The target was a nuclear transport factor 2 family protein from Cellvibrionaceae.

Target sequence: MTPQALVELVTSFYHLFESGNAEAAADLLSEDIEWHNPMPEQIPFGGEYRGRAAVIAYWTELMAALEMGPMEVDQMVAQDDTVVVVGRESSTARSTGKEYQIHWVHLYKITDGKIVYVREYNHTAAMLQAFV

Starting nanobody sequence: QVQLQESGGGLVQAGGSLRLSCAAAGRTISDFLMGWFRQAPGKEREFVGTMFASRPKTYYADSVKGRFIISRDNAKNTVYLQMNSLKPEDTAVYYCAAVDLLQYSGFSFAYWGQGTQVTVSS

Predicted starting complex, target first:
């Protein structure tokens, strides 16, 4: 895929997810998707997920734990099968009512027009403060 | 930069059909992720659907799926929204919007038309 096609896929993925179209967003994932979001134990979501069903369940847990603010995508770098995205978010932990603001990095691997691998790199120390 | 202008809005009875056009100028629509949005009075703007530039793939909001069809004509540099089986709930200002796929930053729908009013009477 060209860099433009890779960027389009990931941009569409974010937009579909943020607009509440989870089934459409999941269609952009491979059936064997690997999704990684390492988190400390005190945060009630995160870890490793394999397959669309597990990722959708993770998204459900995420939305149950957070009142999510809008994601802001600052930059994308696309090469070969990989897209690296730099962005920001502000969200509120529902359990405490406390806000956090972070910058994040997401790494995507793409094969045959589907996302096959995602790894989130979050500022977990800043997020943890909202859950304690 | 790309300039977007919608047309084809109007008054239509429930159950009717309408086709909106979004003409682009300045740049080719093949460089953009194109989308349609709408905003009803007193409500937030909502996603209607999107169409990939790189392949024949479209996605729709659940509320319009099966009734609305997005298409494009690259030779005319125009994107269309065919709206069928219209309901009063579809009454809104409809906007076309674009994400520039050739930029290294700002991957949001940053380019918007002025909108076209669609009114569906019962």
């Amino acid at each position: 895929m060209t860099p433009q096609a890779l960027v389009e896929l990931v941009t569409s993925f974010y937009h579909l997810f943020e607009s509440g179209n989870a089934e459409a967003a999941a269609d952009l994932l491979s059936e064997d998707i690997e999704w990684h979001n390492p988190m400390p134990e005190q945060i009630p979501f995160g870890g490793e997920y394999r397959g669309r069903a597990a990722v959708i369940a993770y998204w459900t847990e995420l939305m149950a734990a957070l009142e999510m603010g809008p994601m802001e995508v600052d930059q994308m770098v696309a090469q070969d099968d990989t897209v690296v995205v730099v962005g920001r978010e502000s969200s509120t932990a529902r359990s405490t009512g406390k806000e956090y603001q972070i910058h994040w990095v997401h790494l995507y691997k793409i094969t045959d027009g589907k996302i096959v691998y995602v790894r989130e790199y979050n500022h977990t120390a800043a997020m943890l403060q909202a859950f304690v | 930069q790309v300039q977007l202008q919608e047309s084809g809005g109007g008054l239509v009875q429930a159950g009717g059909s309408l086709r909106l056009s979004c003409a682009a100028a300045g740049r080719t629509i093949s460089d953009f992720l194109m989308g349609w949005f709408r905003q009803a009075p007193g409500k937030e703007r909502e996603f209607v659907g999107t169409m990939f530039a790189s392949r024949p793939k479209t996605y729709y909001a659940d509320s319009v799926k099966g009734r609305f069809i997005i298409s494009r004509d690259n030779a005319k540099n125009t994107v269309y929204l065919q709206m069928n089986s219209l309901k009063p709930e579809d009454t809104a200002v409809y906007y076309c919007a674009a994400v520039d796929l050739l930029q290294y930053s700002g991957f949001s729908f940053a380019y918007w038309g002025q909108g076209t009013q669609v009114t569906v009477s019962s």

All structures and binding effects described here were computed, and none was measured.

The first variant carried S54P in the binder's CDR2 (numbering is sequential along each chain). S54 lay against target A5 and hydrogen-bonded to target E8 through both backbone and side chain. Predicted binding trailed that of the starting design. The variant could not be placed reliably on the target. Proline has neither an amide hydrogen nor a hydroxyl, so it probably could not hold the glutamate.

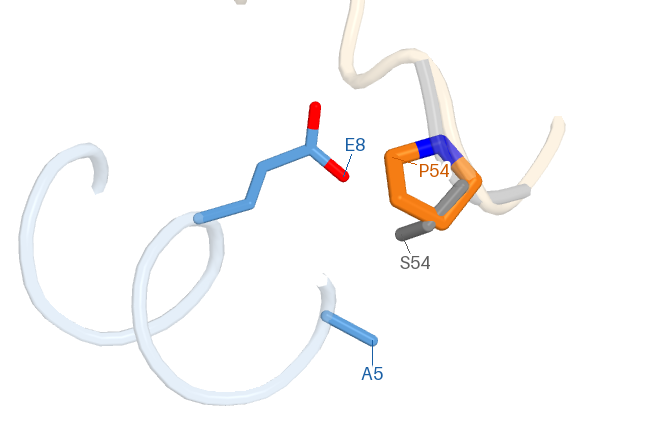
S54P laid onto the earlier design's pose, with the old side chain gray, the new one orange and target A5 and E8 blue. Only one of the repeated predictions is pictured each time, with dashes for its possible hydrogen bonds; the text goes by what most predictions agree on, which may be fewer bonds.

F107M changed a CDR3 phenylalanine that rested on target V7, V73, Q75 and M76. Against the starting design, the variant lost on predicted affinity. No dependable pose emerged. A flexible methionine may have covered this largely nonpolar patch less well than a flat ring.

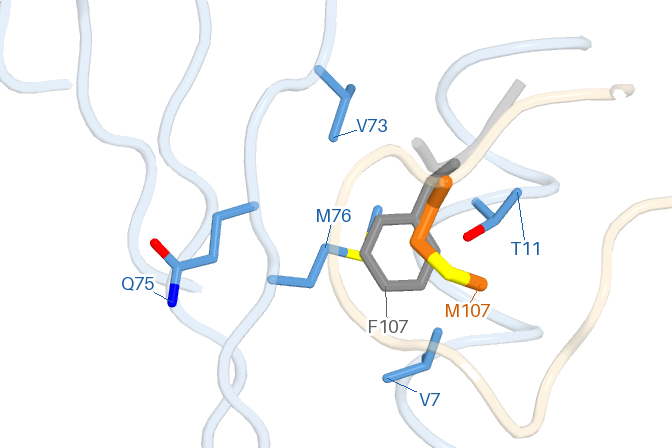
F107M with target V7, T11, V73, Q75 and M76.

R55Y replaced a CDR2 arginine that touched target G113 and hydrogen-bonded to its backbone. The prediction put this variant ahead of the starting design, and the edit was kept. Y55 lay against target M1, and the backbone of binder Y60 gained a hydrogen bond to target N21. Packing a ring against methionine may have repaid the arginine's lost bond.

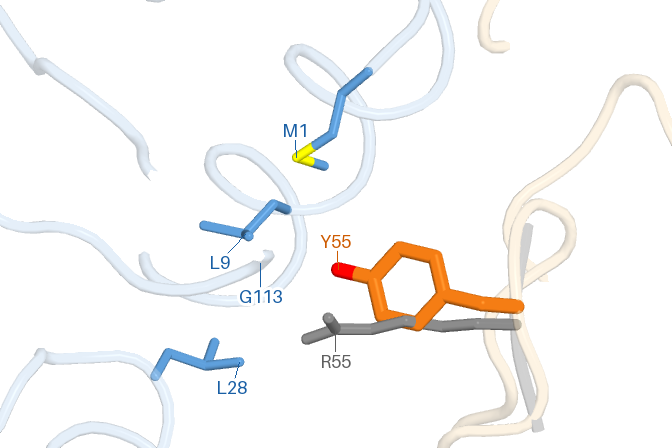
R55Y with target M1, L9, L28 and G113.

F52Y added a hydroxyl to a CDR2 ring seated on the target's helical residues E8 and S12. With it in place, the modelled binder fell far short of the best design so far. Its pose was uncertain, but the site plausibly lacked room or a bonding partner for the hydroxyl.

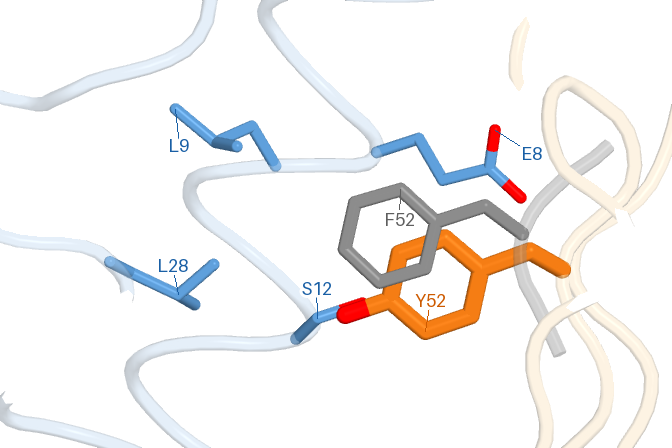
F52Y with target E8, L9, S12 and L28.

F109W enlarged the CDR3 ring that met target H15. This variant was expected to bind about as well as the best design so far, and it was not adopted. Tryptophan kept the packing and added a hydrogen bond to H15, perhaps merely replacing one that water had supplied.

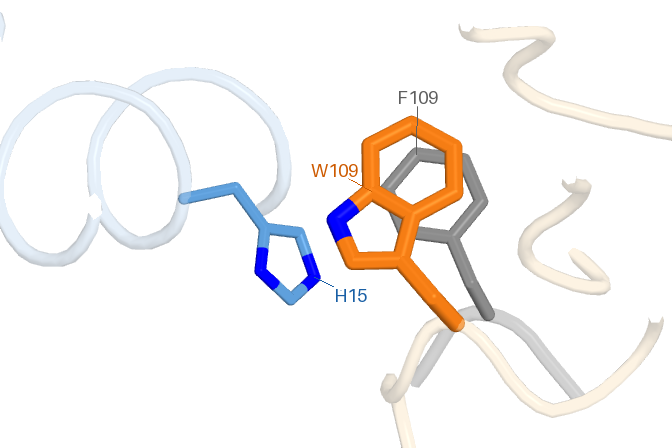
F109W beside target H15.

S105R altered a CDR3 serine that only grazed D74 on a target strand. The computed outcome was a gain over the best design so far, and S105R joined R55Y. The arginine only brushed target V73, D74 and Q75. Among other shifts, binder F47 gained packing on target H15 and N21, binder K57 bonded to the backbone of target G113, and binder F107 left target V7. Attraction to the acidic D74 may have helped, although the contacts did not settle the cause.

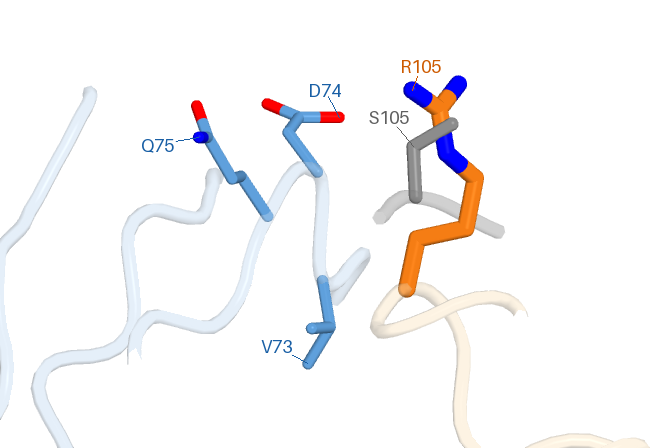
S105R with target V73, D74 and Q75.

V99I lengthened a CDR3 valine in faint contact with target T11. Predicted binding trailed far behind that of the best design so far. No trustworthy pose was found, so contacts could not explain so large a cost for one added carbon.

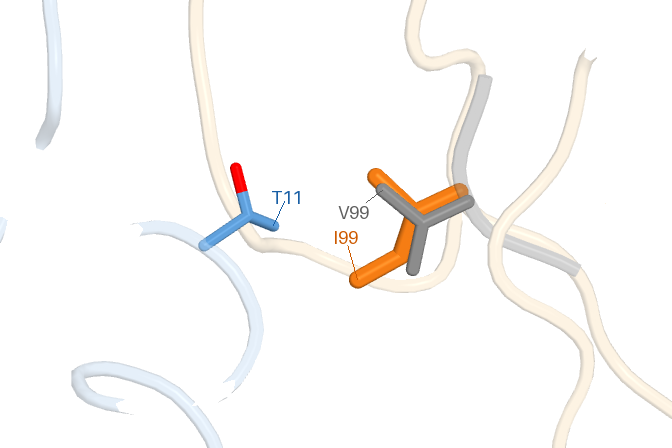
V99I beside target T11.

Y59I replaced a CDR2 tyrosine that lay against target L16, A24, D27 and L28 and hydrogen-bonded to D27. The variant won on predicted affinity by a wide margin and became the best design so far. Isoleucine retained only the contacts with L16 and L28, suggesting that a compact aliphatic group suited these helical leucines. Adjustments elsewhere may also have contributed: binder L33 and F52 gained packing on target E8 and L9, respectively, and binder Y104 bonded to the backbone of target Q4.

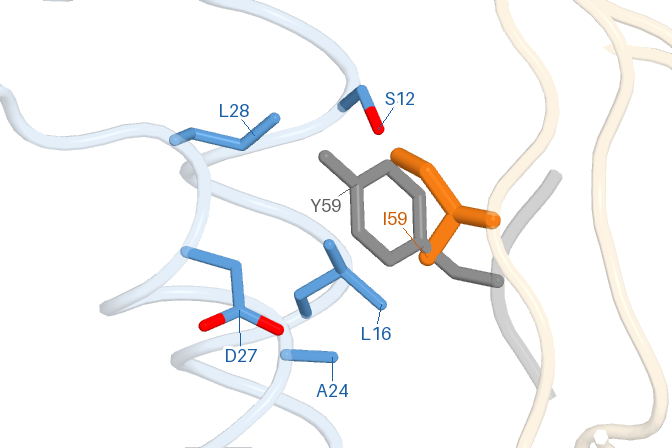
Y59I with target S12, L16, A24, D27 and L28.

G106S gave a side chain to a CDR3 glycine whose backbone hydrogen-bonded to that of target V73. The prediction placed it far behind the best design so far. Serine made no lasting target contact, and binder Y104 lost its packing on target P3 and M76 and its bond to target Q4. The loop probably needed glycine's conformational freedom to lie along the strand.

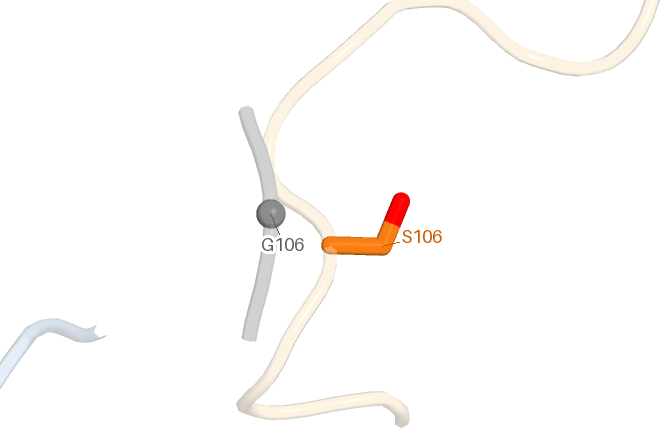
G106S, with the old binder laid onto the new pose and no target residue close enough to draw.

F109T put a small polar residue in place of the CDR3 ring on target H15. With this edit, the modelled binder greatly underperformed the best design so far. Threonine had no persistent contact with the target, and binder L33 and F52 both left target S12. Since tryptophan had been tolerated, the position seemed to need an aromatic face against the histidine.

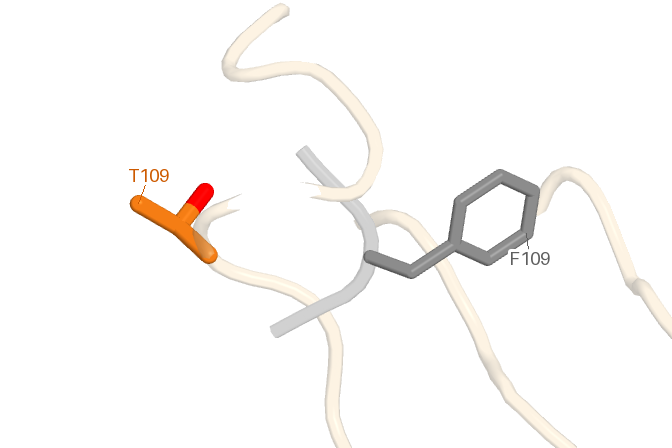
F109T, with the old binder laid onto the new pose and no target residue near enough to show.

Y104V changed a CDR3 tyrosine that covered target P3, V7 and M76, bonded to the backbone of target Q4, and paired its own backbone with that of M76. The variant was expected to bind much more weakly than the best design so far. Valine merely skimmed target Q75, and binder S30 lost its backbone bond to Q4. The short side chain apparently could not bridge the target's helix and strand.

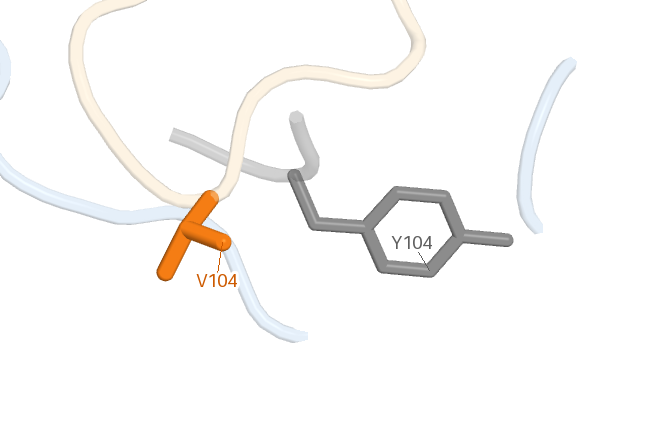
Y104V, with the old binder laid onto the new pose and no target residue within drawing range.

F107L revisited the CDR3 phenylalanine at 107, which by then lay among target T11, Y14, H15, E18, M71 and V73. Relative to the best design so far, the computed outcome was a loss. Leucine touched target M76 instead, and binder framework residue F37 left target H15. Together with F107M, this suggested that hydrophobicity without a ring was insufficient.

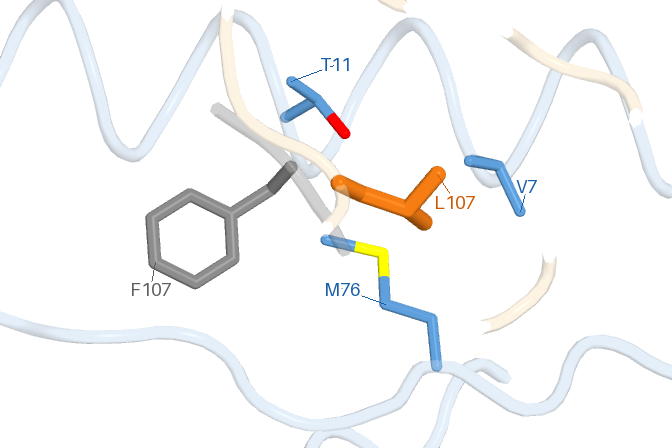
F107L with target V7, T11 and M76, the old binder laid onto the new pose.

G106F placed a ring on the CDR3 glycine that paired with the backbone of target V73. Predicted binding fell below that of the best design so far. The pairing disappeared, and phenylalanine only grazed target D74. Because the smaller serine had cost more, losing glycine probably mattered more than adding bulk.

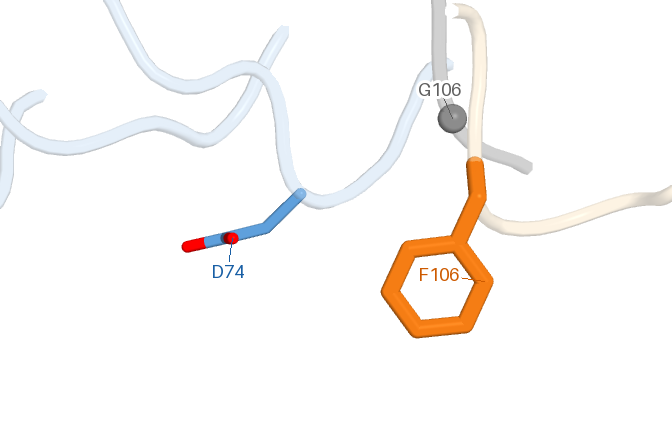
G106F beside target D74, the old binder laid onto the new pose.

V99I was tried again, now alongside Y59I, with the CDR3 valine still in light contact with target T11. Against the best design so far, it lost on predicted affinity. Isoleucine settled onto T11, but binder Y104 lost its hold on target P3 and Q4, and binder G106 its bond to target V73. Extra bulk here may have displaced the rest of the loop, which would also fit the earlier loss.

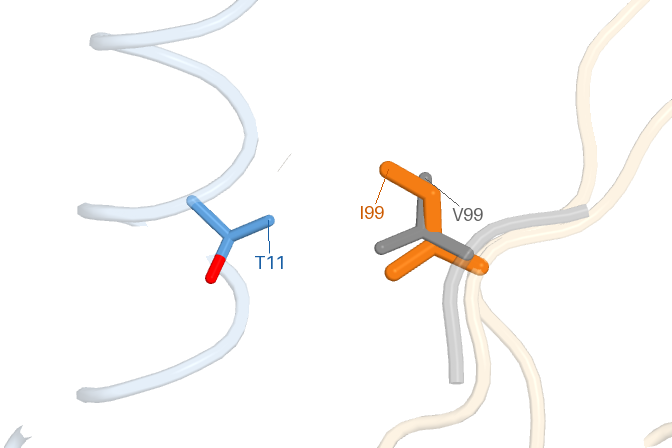
V99I next to target T11.

A53R introduced a long, positive side chain at a CDR2 alanine whose backbone bonded to target E8. The variant came out far behind the best design so far in predicted binding. It had no reliable pose. Although arginine can pair with glutamate, here it may have crowded the loop that already held E8.

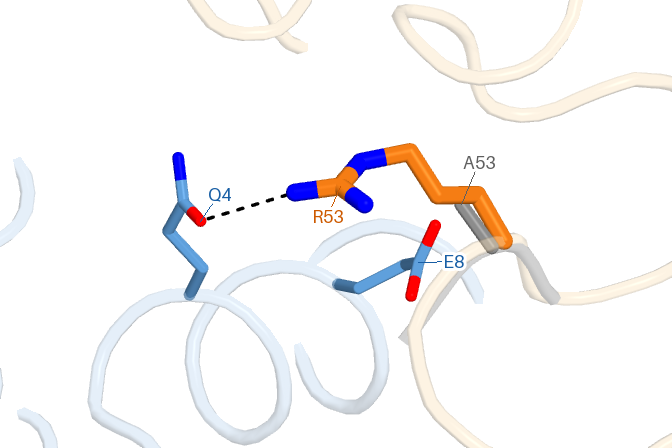
A53R with target Q4 and E8.

L102Y exchanged a CDR3 leucine that scarcely reached target Q4. With tyrosine in place, the modelled binder underperformed the best design so far. Y102 hydrogen-bonded to Q4, but binder S30 lost its own bond to that residue, while binder L33 and F37 left target S12 and H15, respectively. The new bond seemed to come at the expense of the wider fit.

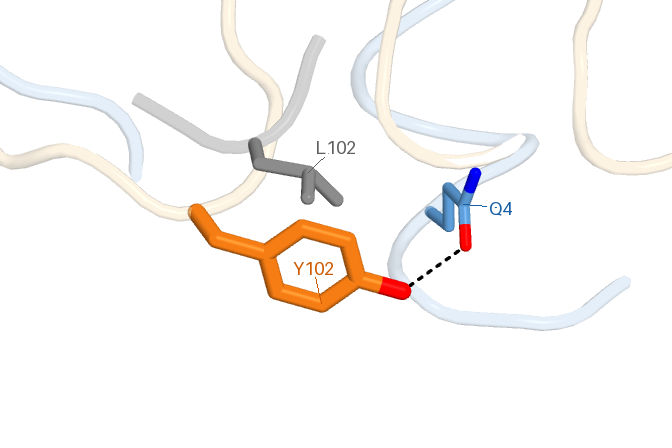
L102Y beside target Q4.

L33K put a charge in place of the CDR1 leucine resting on target E8 and S12. Binding was expected to be far weaker than for the best design so far. No pose could be assigned with confidence. The cost of burying lysine's charge plausibly outweighed any attraction to E8.

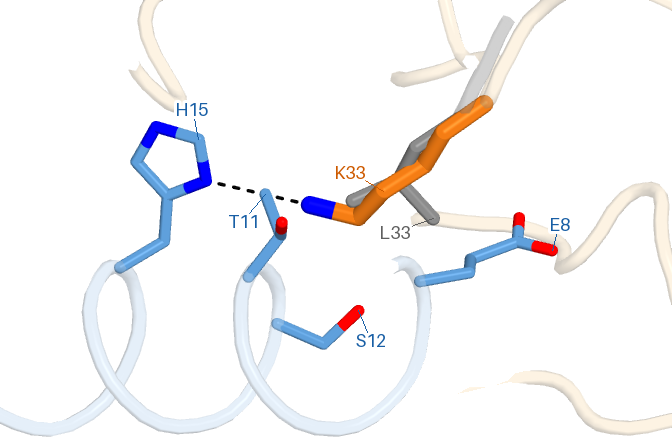
L33K with target E8, T11, S12 and H15.

F52S removed the CDR2 ring that now covered target E8, L9 and S12. The computed outcome was a large loss against the best design so far. This variant also lacked a dependable pose. Taken with F52Y, the result suggested a site that needed a sizeable, wholly nonpolar side chain.

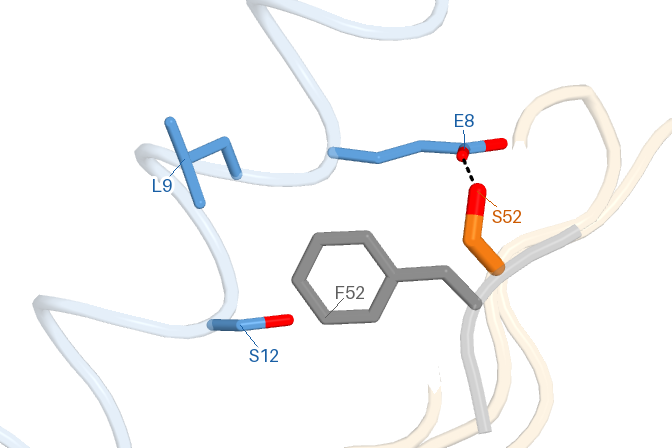
F52S with target E8, L9 and S12.

The best design overall was R55Y/Y59I/S105R. It was predicted to bind far better than the starting design, and its interface was modelled with confidence.

Final sequence: QVQLQESGGGLVQAGGSLRLSCAAAGRTISDFLMGWFRQAPGKEREFVGTMFASYPKTIYADSVKGRFIISRDNAKNTVYLQMNSLKPEDTAVYYCAAVDLLQYRGFSFAYWGQGTQVTVSS

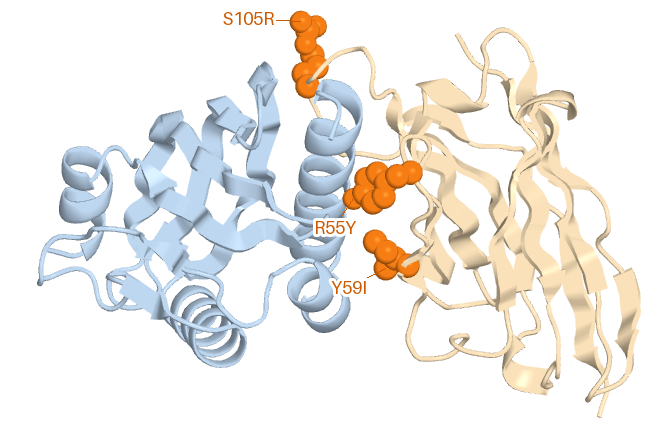
The whole final complex, with the target pale blue, the binder pale orange and the side chains changed by R55Y/Y59I/S105R as orange spheres.

The predictions favored a binder that covered the target's first helix with nonpolar side chains and ran CDR3 along the neighboring strand. On the helix, this meant leucine at binder position 33, phenylalanine at 52, and the small A53 and S54 hydrogen-bonding to target E8. In CDR3, it meant tyrosine at 104 and glycine at 106 for backbone pairing with target M76 and V73, with aromatic rings at 107 and 109 near target H15. The predicted gains came from tyrosine at 55 against target M1, arginine at 105 near target D74 and, most of all, isoleucine at 59 against target L16 and L28.

The predictions disfavored positive residues at binder positions 33 and 53 despite the nearby glutamate, hydroxyl-bearing residues at 52, proline at 54, added bulk at 99, 102 or 106, and removal of the rings at 104, 107 or 109. An added hydrogen bond was not in itself enough to improve predicted binding.